User: The target is a secretion system C-terminal sorting domain-containing protein from Haliscomenobacter: MELGEIYILTEERTAVLDVKSDKPQRVSLIVQDKLGTPCFEQQINLEKGSQTLQFPVEGLKPGSYFVWLHYGNLTKMVSFKVNTSKPLKPEPKKNFLLNVKFFSW

The starting design is an 88-residue minibinder: DVIYEDEEYGLGVTEYKLEGLRITFVFIFEGNTYRATVTLLEESEDDDDDDDLYSMELFSPNELTSRQLFQIMRALRRIYRKIRRENQ

Predicted structure:
Amino acid sequence: MELGEIYILTEERTAVLDVKSDKPQRVSLIVQDKLGTPCFEQQINLEKGSQTLQFPVEGLKPGSYFVWLHYGNLTKMVSFKVNTSKPLKPEPKKNFLLNVKFFSW
Amino acid sequence: DVIYEDEEYGLGVTEYKLEGLRITFVFIFEGNTYRATVTLLEESEDDDDDDDLYSMELFSPNELTSRQLFQIMRALRRIYRKIRRENQ
Repeated sequence: MELGEIYILTEERTAVLDVKSDKPQRVSLIVQDKLGTPCFEQQINLEKGSQTLQFPVEGLKPGSYFVWLHYGNLTKMVSFKVNTSKPLKPEPKKNFLLNVKFFSW
Repeated sequence: DVIYEDEEYGLGVTEYKLEGLRITFVFIFEGNTYRATVTLLEESEDDDDDDDLYSMELFSPNELTSRQLFQIMRALRRIYRKIRRENQ
């Protein structure tokens, strides 16, 4: 089993983790905060091939977290960040108002 | 022989191999020997290194609890950072 990247779908408040499995197998997924406190836990049956796992991050405080996958004699972990602020969007330049100045945000 | 030790969790590294951003450890924890690979994914720009992002692959012939996994991860991160600074 190989872990790929982890993405946060900001509007859906959902984390997406890419996995690739060479066989059907049962895995344990555990999410912990930076203090080791469990935030989410699930048993998952993986299929052979590439697939995505999703877990909720709604209600998690901004900060660093760990996702652990345990199967057989192997445990894999990837850390990730949860942010509440969105990046600055470039959309304001569609509304060019003569009275509006764009400053650094 | 133990060449790096985390006193808080009683973890002793006996061997390591540094390959770029990846360190493979052989270590003793609670009387057992383990092997793990820790890879730095993203460095924080803050003075506090607690925001650095890592991945880990841990080979464990026995089941470990969530507490044990957390302790191993935190001890190995501290040792990872020490090795990286000493090799710069």

Where do they meet?

Expert: The structures and binding outcomes here all come from a predictive model, and none is measured. The binder's fifth strand pairs with the target strand around T75 to S79, with binder Y54, M56 and L58 making backbone hydrogen bonds. Binder L53 rests on target S79, F80 and K81, and binder E57 forms a salt bridge with target K76. From the binder's helix, L69, F70 and M73 cover a patch around target F66 and W68.

User: What does S55->M do in the binder's pairing strand?

Expert: Predicted affinity is essentially unchanged, so the starting sequence remains the working design. Serine only grazes target M77 and V78. Methionine settles against V78, but binder F70 loses contact with target F66.

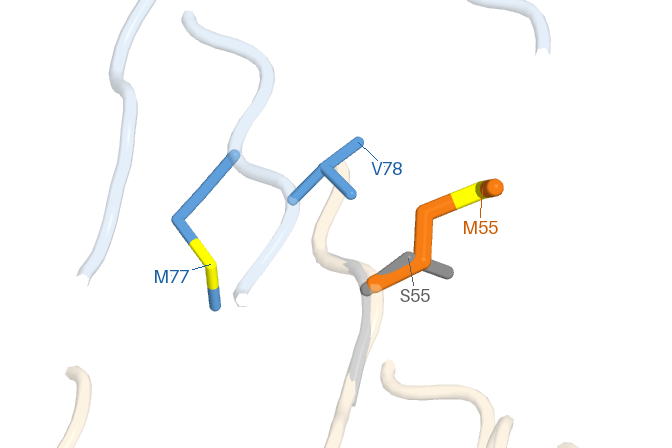
S55->M beside target M77 and V78, with the old side chain gray, the new one orange and target residues blue. The close-ups each come from a single predicted structure, whose polar contacts are dashed; a bond that most other predictions lack is treated as absent in the text.

User: What about D50->E, D51->E, M56->L and L69->S together?

Expert: This mutant is predicted to strengthen binding and becomes the working design. In the binder's loop, E50 still only brushes target S64, but the longer E51 hydrogen-bonds to it and makes a backbone hydrogen bond with target K81. Binder L56 keeps target M77 but leaves W68, which binder S69 still touches. Binder L58 now packs on target T75. Better loop anchoring may help, though no mutation is isolated.

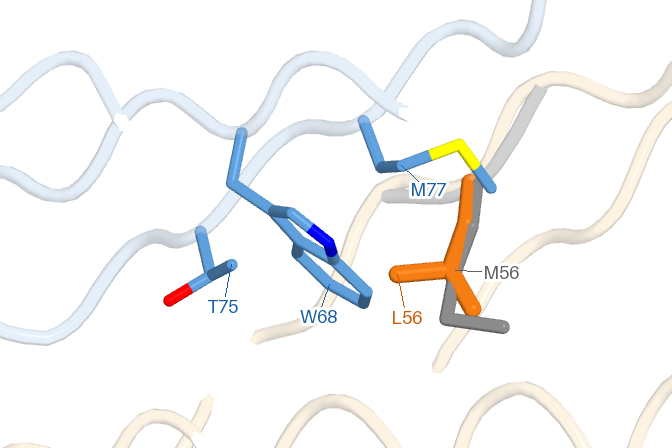
M56->L with target W68, T75 and M77.

User: And F70->Y in the helix?

Expert: Predicted binding holds level, and F70 stays. Tyrosine keeps the packing on target K34, L35, G36 and F66 and adds a hydrogen bond to the K34 backbone, while contacts with target N73 and L74 are lost elsewhere. Either ring appears to fit.

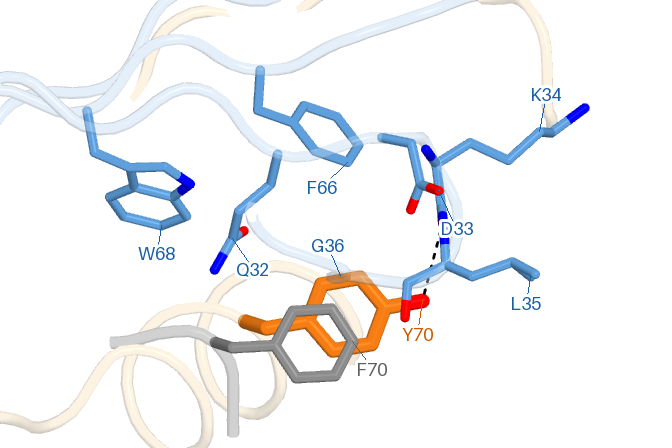
F70->Y with target K34, L35, G36 and F66.

User: How do L53->Y and E57->R fare?

Expert: They are predicted to destabilize the complex severely and are dropped. The model cannot place this binder reliably, so its new contacts are unknown. Arginine would put a positive charge where glutamate pairs with target K76, and tyrosine may crowd the surface at target F80. Either could be responsible.

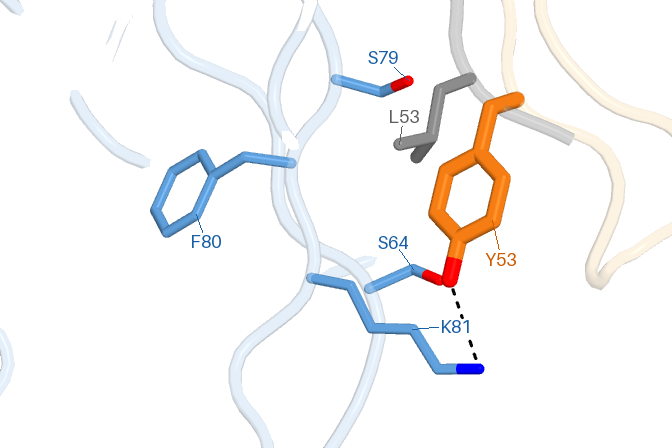
L53->Y with target S79, F80 and K81.

User: What happens with I28->T?

Expert: Predicted affinity hardly moves, and I28 stays. Neither side chain, on the binder's third strand, makes lasting contact with the target, although binder S60 loses a hydrogen bond to target N73.

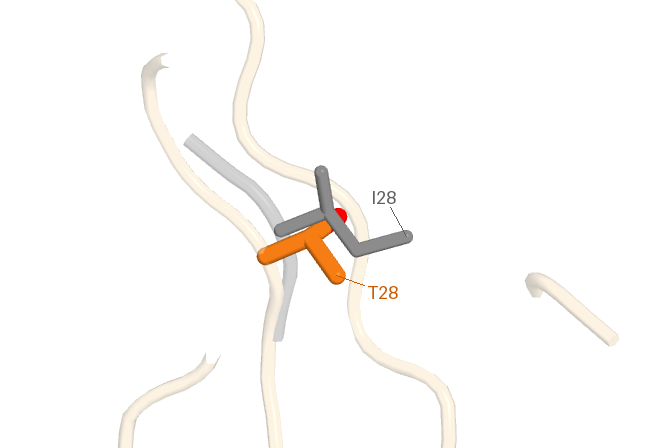
I28->T, with no target residue near enough to draw.

User: And E42->K with F59->Y?

Expert: By the model, binding is about as likely as before, so neither is kept. Binder residue 42 loses a glancing contact with target K81, and Y59 lies on target L74 as phenylalanine does. A new salt bridge between binder E51 and target K81 brings no evident benefit.

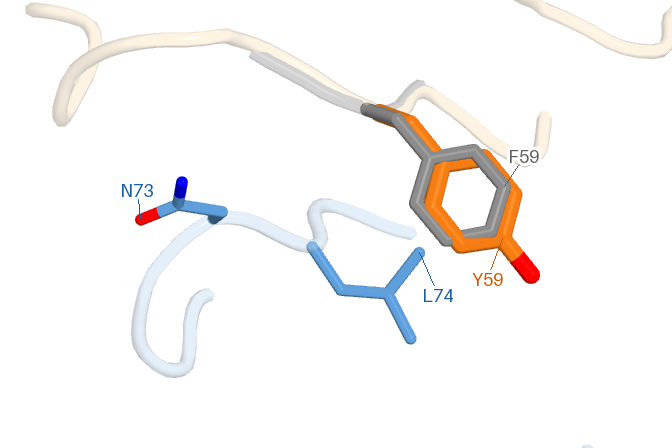
F59->Y with target N73 and L74.

User: What does M73->F do?

Expert: It is predicted to stabilize the complex and joins the working design. Methionine in the binder's helix touches target F66 and W68. Phenylalanine keeps both and reaches target M77, while binder L56 regains target W68. A broad, rigid ring probably fills this hydrophobic patch better than a flexible chain.

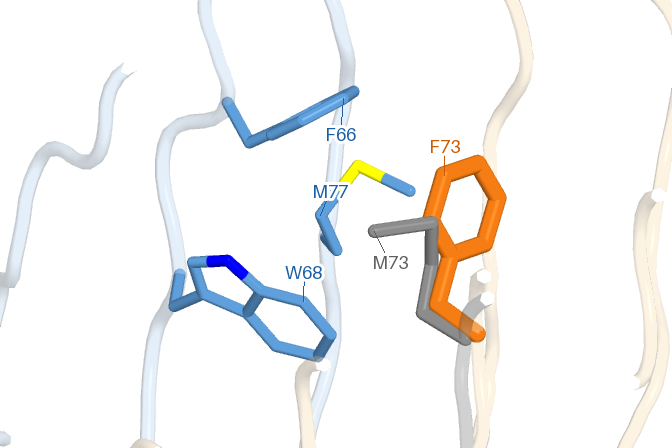
M73->F with target F66, W68 and M77.

User: What about L53->Q, L58->H, P61->L and S69->F?

Expert: Predicted affinity decreases sharply, and the mutant is set aside. No dependable pose emerges. Polar groups replace the leucines that pack on target F80 and T75, the binder's loop loses a proline near target N73, and a large ring replaces serine beside target W68. Their effects cannot be separated.

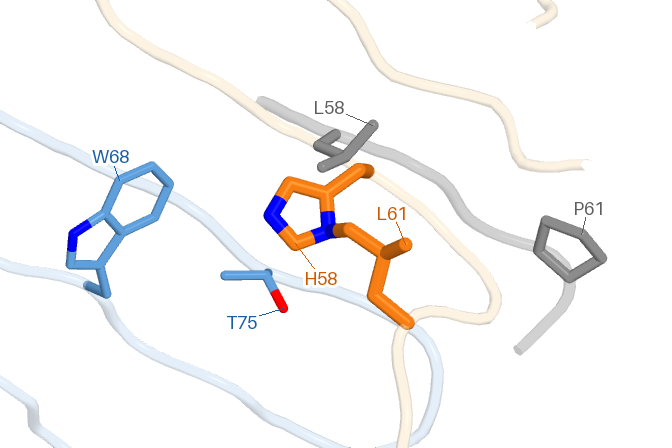
L58->H and P61->L with target W68 and T75.

User: How does S55->M behave with F73 in the binder?

Expert: Predicted binding is about the same, so S55 stays. Here methionine merely skims target M77 and V78, as serine does.

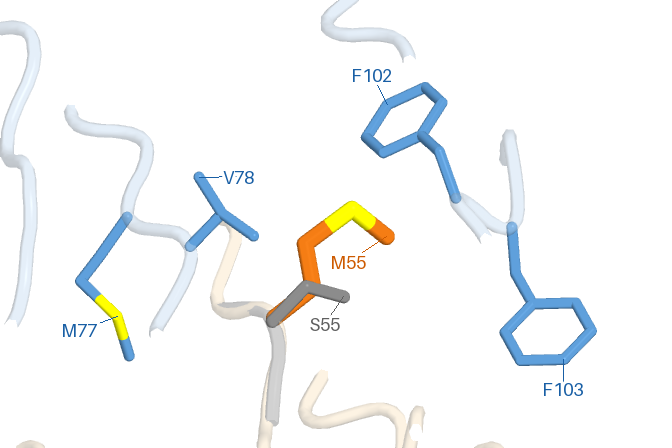
S55->M with target M77, V78, F102 and F103.

User: And E42->L, L53->F, F70->A and F73->R?

Expert: This mutant is far less likely to bind, by the model, and is discarded. The binder shifts. Its residue 42 stays clear of the target, F53 loses target S79, and A70 gives up the packing around target L35 and F66. Binder R73 hydrogen-bonds to the target's K34 backbone but brings charge onto F66, W68 and M77. New hydrogen bonds to target Q32 apparently cannot make up for the disrupted hydrophobic contact.

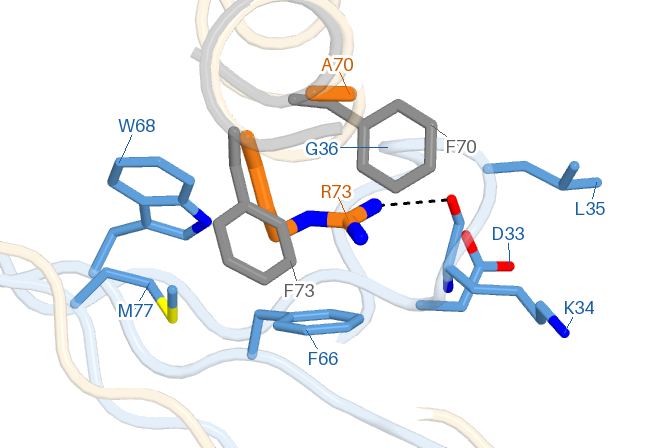
F73->R and F70->A near target K34, F66, W68 and M77, with the old binder overlaid on the new pose.

User: What does L56->Y do?

Expert: It is predicted to weaken binding, so L56 stays. Tyrosine keeps the packing on target W68 and M77 and the backbone bond to M77. However, binder L58 loses its packing on target T75, and binder F70 loses target K34. The bulkier ring may push neighboring contacts apart.

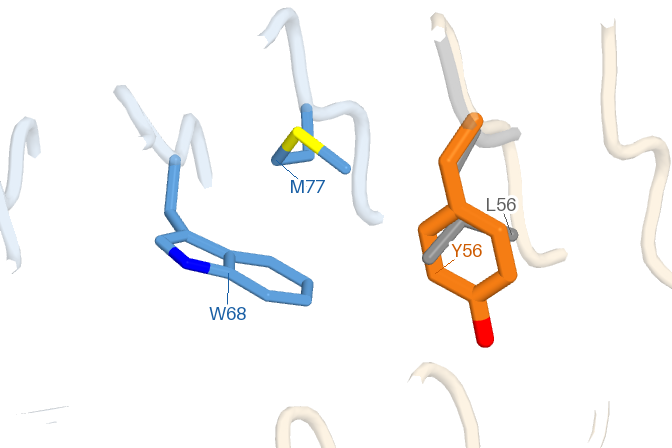
L56->Y with target W68 and M77.

User: How about E42->W, D52->F, Y54->F and F70->M?

Expert: Predicted affinity decreases, and none is kept. Binder W42 and F52 only brush the target, while F54 preserves the backbone bonds to target S79. Binder M70 still touches target F66 but trades the K34 to G36 loop for Q32 and W68. Losing that loop packing may be the cost, despite new salt bridges to target K34 and K81.

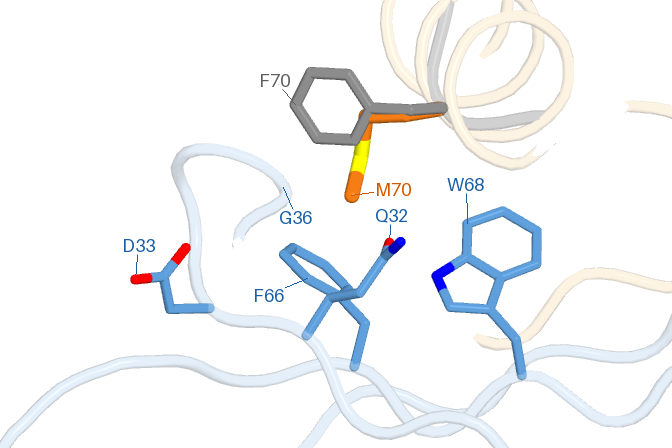
F70->M near target Q32, G36, F66 and W68, with the old binder overlaid on the new pose.

User: And E63->P?

Expert: The predicted complex is about as stable, so E63 stays. Neither residue in this binder loop holds a contact with the target, though nearby P61 gains a backbone hydrogen bond to target N73.

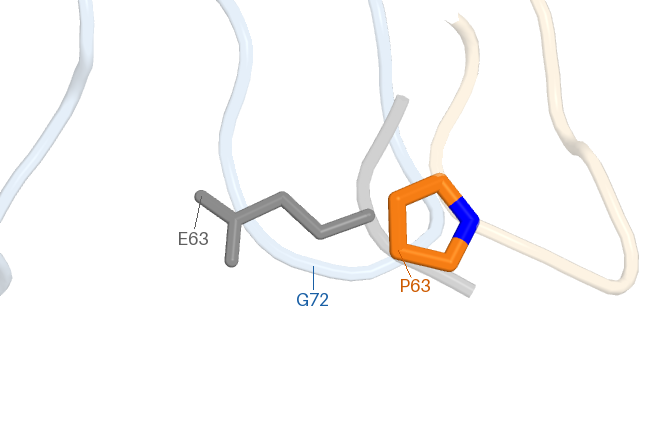
E63->P near target G72.

User: What about L53->R with Y54->V?

Expert: Predicted affinity stays about level, and the working design stands. Arginine exchanges leucine's packing for a hydrogen bond to the target's S79 backbone, which may compensate. Valine keeps tyrosine's bonds to S79, as expected for bonds made by the main chain.

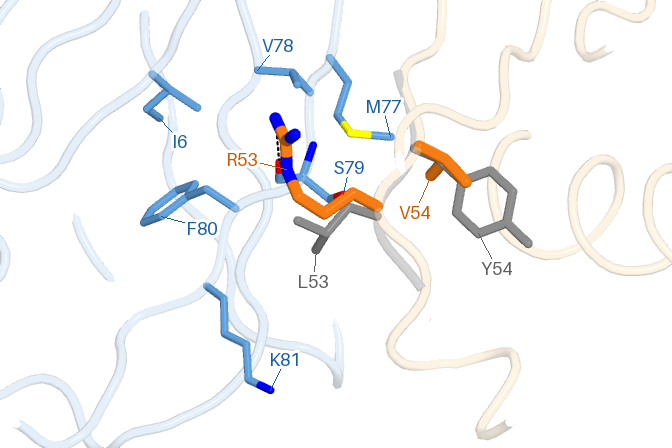
L53->R and Y54->V with target V78, S79, F80 and K81.

User: And S55->M with F59->A?

Expert: Predicted affinity increases, and both enter the working design. Binder M55 packs on target V78, while A59 gives up the ring's packing on target L74. Binder S60 and P61 gain hydrogen bonds to target N73. Since S55->M alone makes little difference, removing the ring may let the loop settle closer, but F59->A is not tested separately.

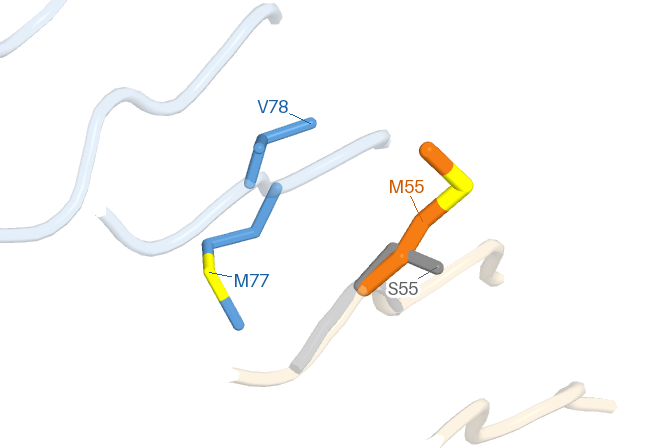
S55->M with target M77 and V78.

User: How do L53->T, A59->E, N62->Y and E63->L fare?

Expert: They are predicted to destabilize the complex and are not kept. Binder T53 no longer reaches target F80, E59 packs on target L74, and Y62 has no lasting contact. The loop's hydrogen bonds to target N73 from binder P61 and residue 63 vanish, along with one from S60. Either end of the strand could account for the decline.

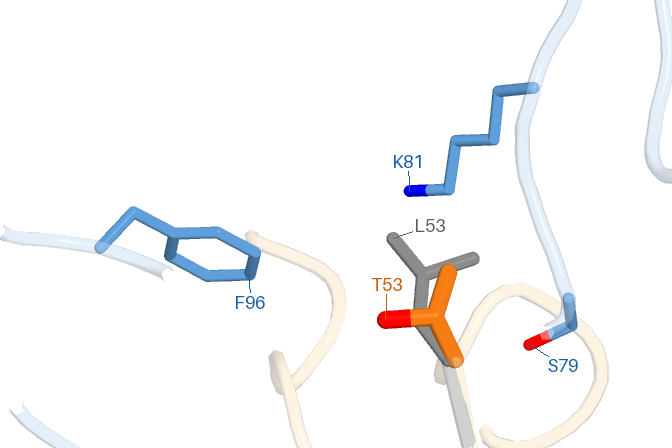
L53->T near target S79, K81 and F96, with the old binder overlaid on the new pose.

User: What about K17->R, D47->G, N62->V and E63->P?

Expert: Predicted binding is little changed, so the working design stays. Binder residues 17 and 47 have no steady target contact before or after. The pose shifts, V62 and P63 lose touch with target N73, and binder S60 and P61 lose hydrogen bonds to it. Those bonds therefore seem dispensable, which also weakens them as an explanation for the earlier gain.

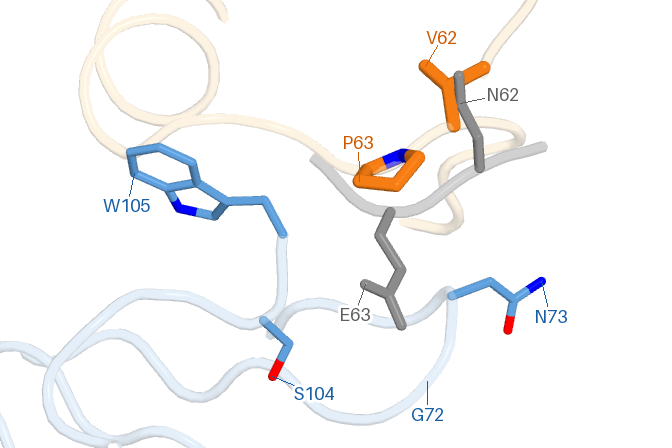
E63->P and N62->V with target G72, N73, S104 and W105.

User: And E51->Y, L53->H, L56->Y and E63->G?

Expert: This mutant is predicted to weaken binding greatly and is dropped. The binder shifts, and its Y51 trades the hydrogen bond to target S64 for contacts with K81 and T84. Binder H53 keeps only target K81, and G63 loses target N73. With Y56, binder L58 again loses its packing on target T75. L56->Y is unfavorable alone, so it probably contributes.

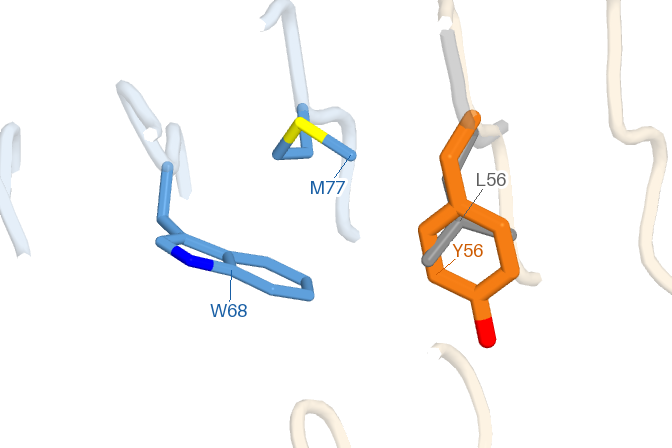
L56->Y with target W68 and M77.

User: What does E63->P alone do in this working design?

Expert: Predicted affinity is much the same, and E63 stays. Proline only grazes target G72 and N73, and the backbone hydrogen bond to N73 goes at little apparent cost.

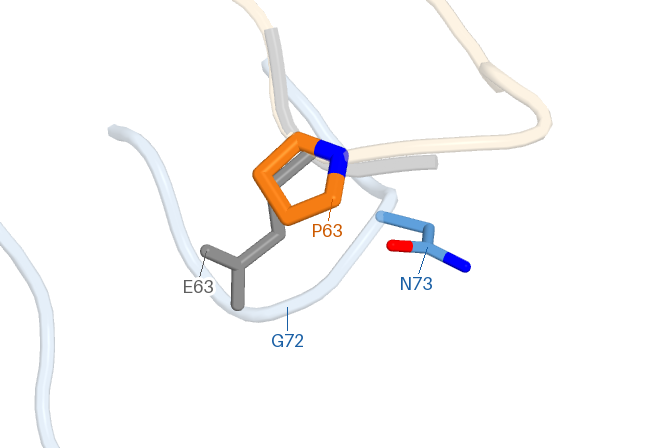
E63->P with target G72 and N73.

User: Which design is best overall?

Expert: The working design carrying D50->E, D51->E, S55->M, M56->L, F59->A, L69->S and M73->F. It has a confidently modelled interface and is predicted to bind far more strongly than the start: DVIYEDEEYGLGVTEYKLEGLRITFVFIFEGNTYRATVTLLEESEDDDDEEDLYMLELASPNELTSRQSFQIFRALRRIYRKIRRENQ

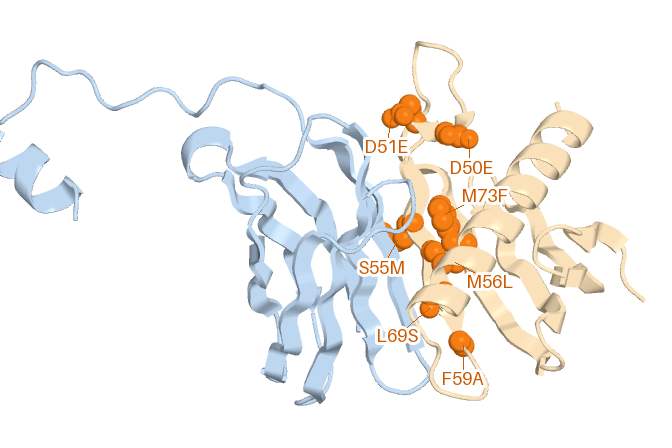
The final complex, with the target pale blue, the binder pale orange and side chains that differ from the start as orange spheres.

User: What does this target want from a binder?

Expert: The predictions favor a strand paired with target T75 to S79 through the backbones of binder residues 54, 56 and 58, plus a helix covering target F66, W68 and M77. On that helix they favor phenylalanine at 73, the clearest single gain, and an aromatic ring at 70 against the target's L35 loop.

Along the binder's strand, they favor leucine over tyrosine at 56 and support keeping leucine at 53, although arginine is tolerated there alongside V54. Binder E51 near target S64, E57 opposite target K76, and M55 with A59 belong to the best design, but their individual contributions are uncertain. Binder positions 54 and 63 appear permissive.

The predictions argue against a bulky ring at binder 56 and, less certainly because the mutations come in groups, against removing the helix's aromatic rings or placing a positive charge opposite target K76. An extra hydrogen bond or salt bridge at the rim does not reliably raise predicted affinity.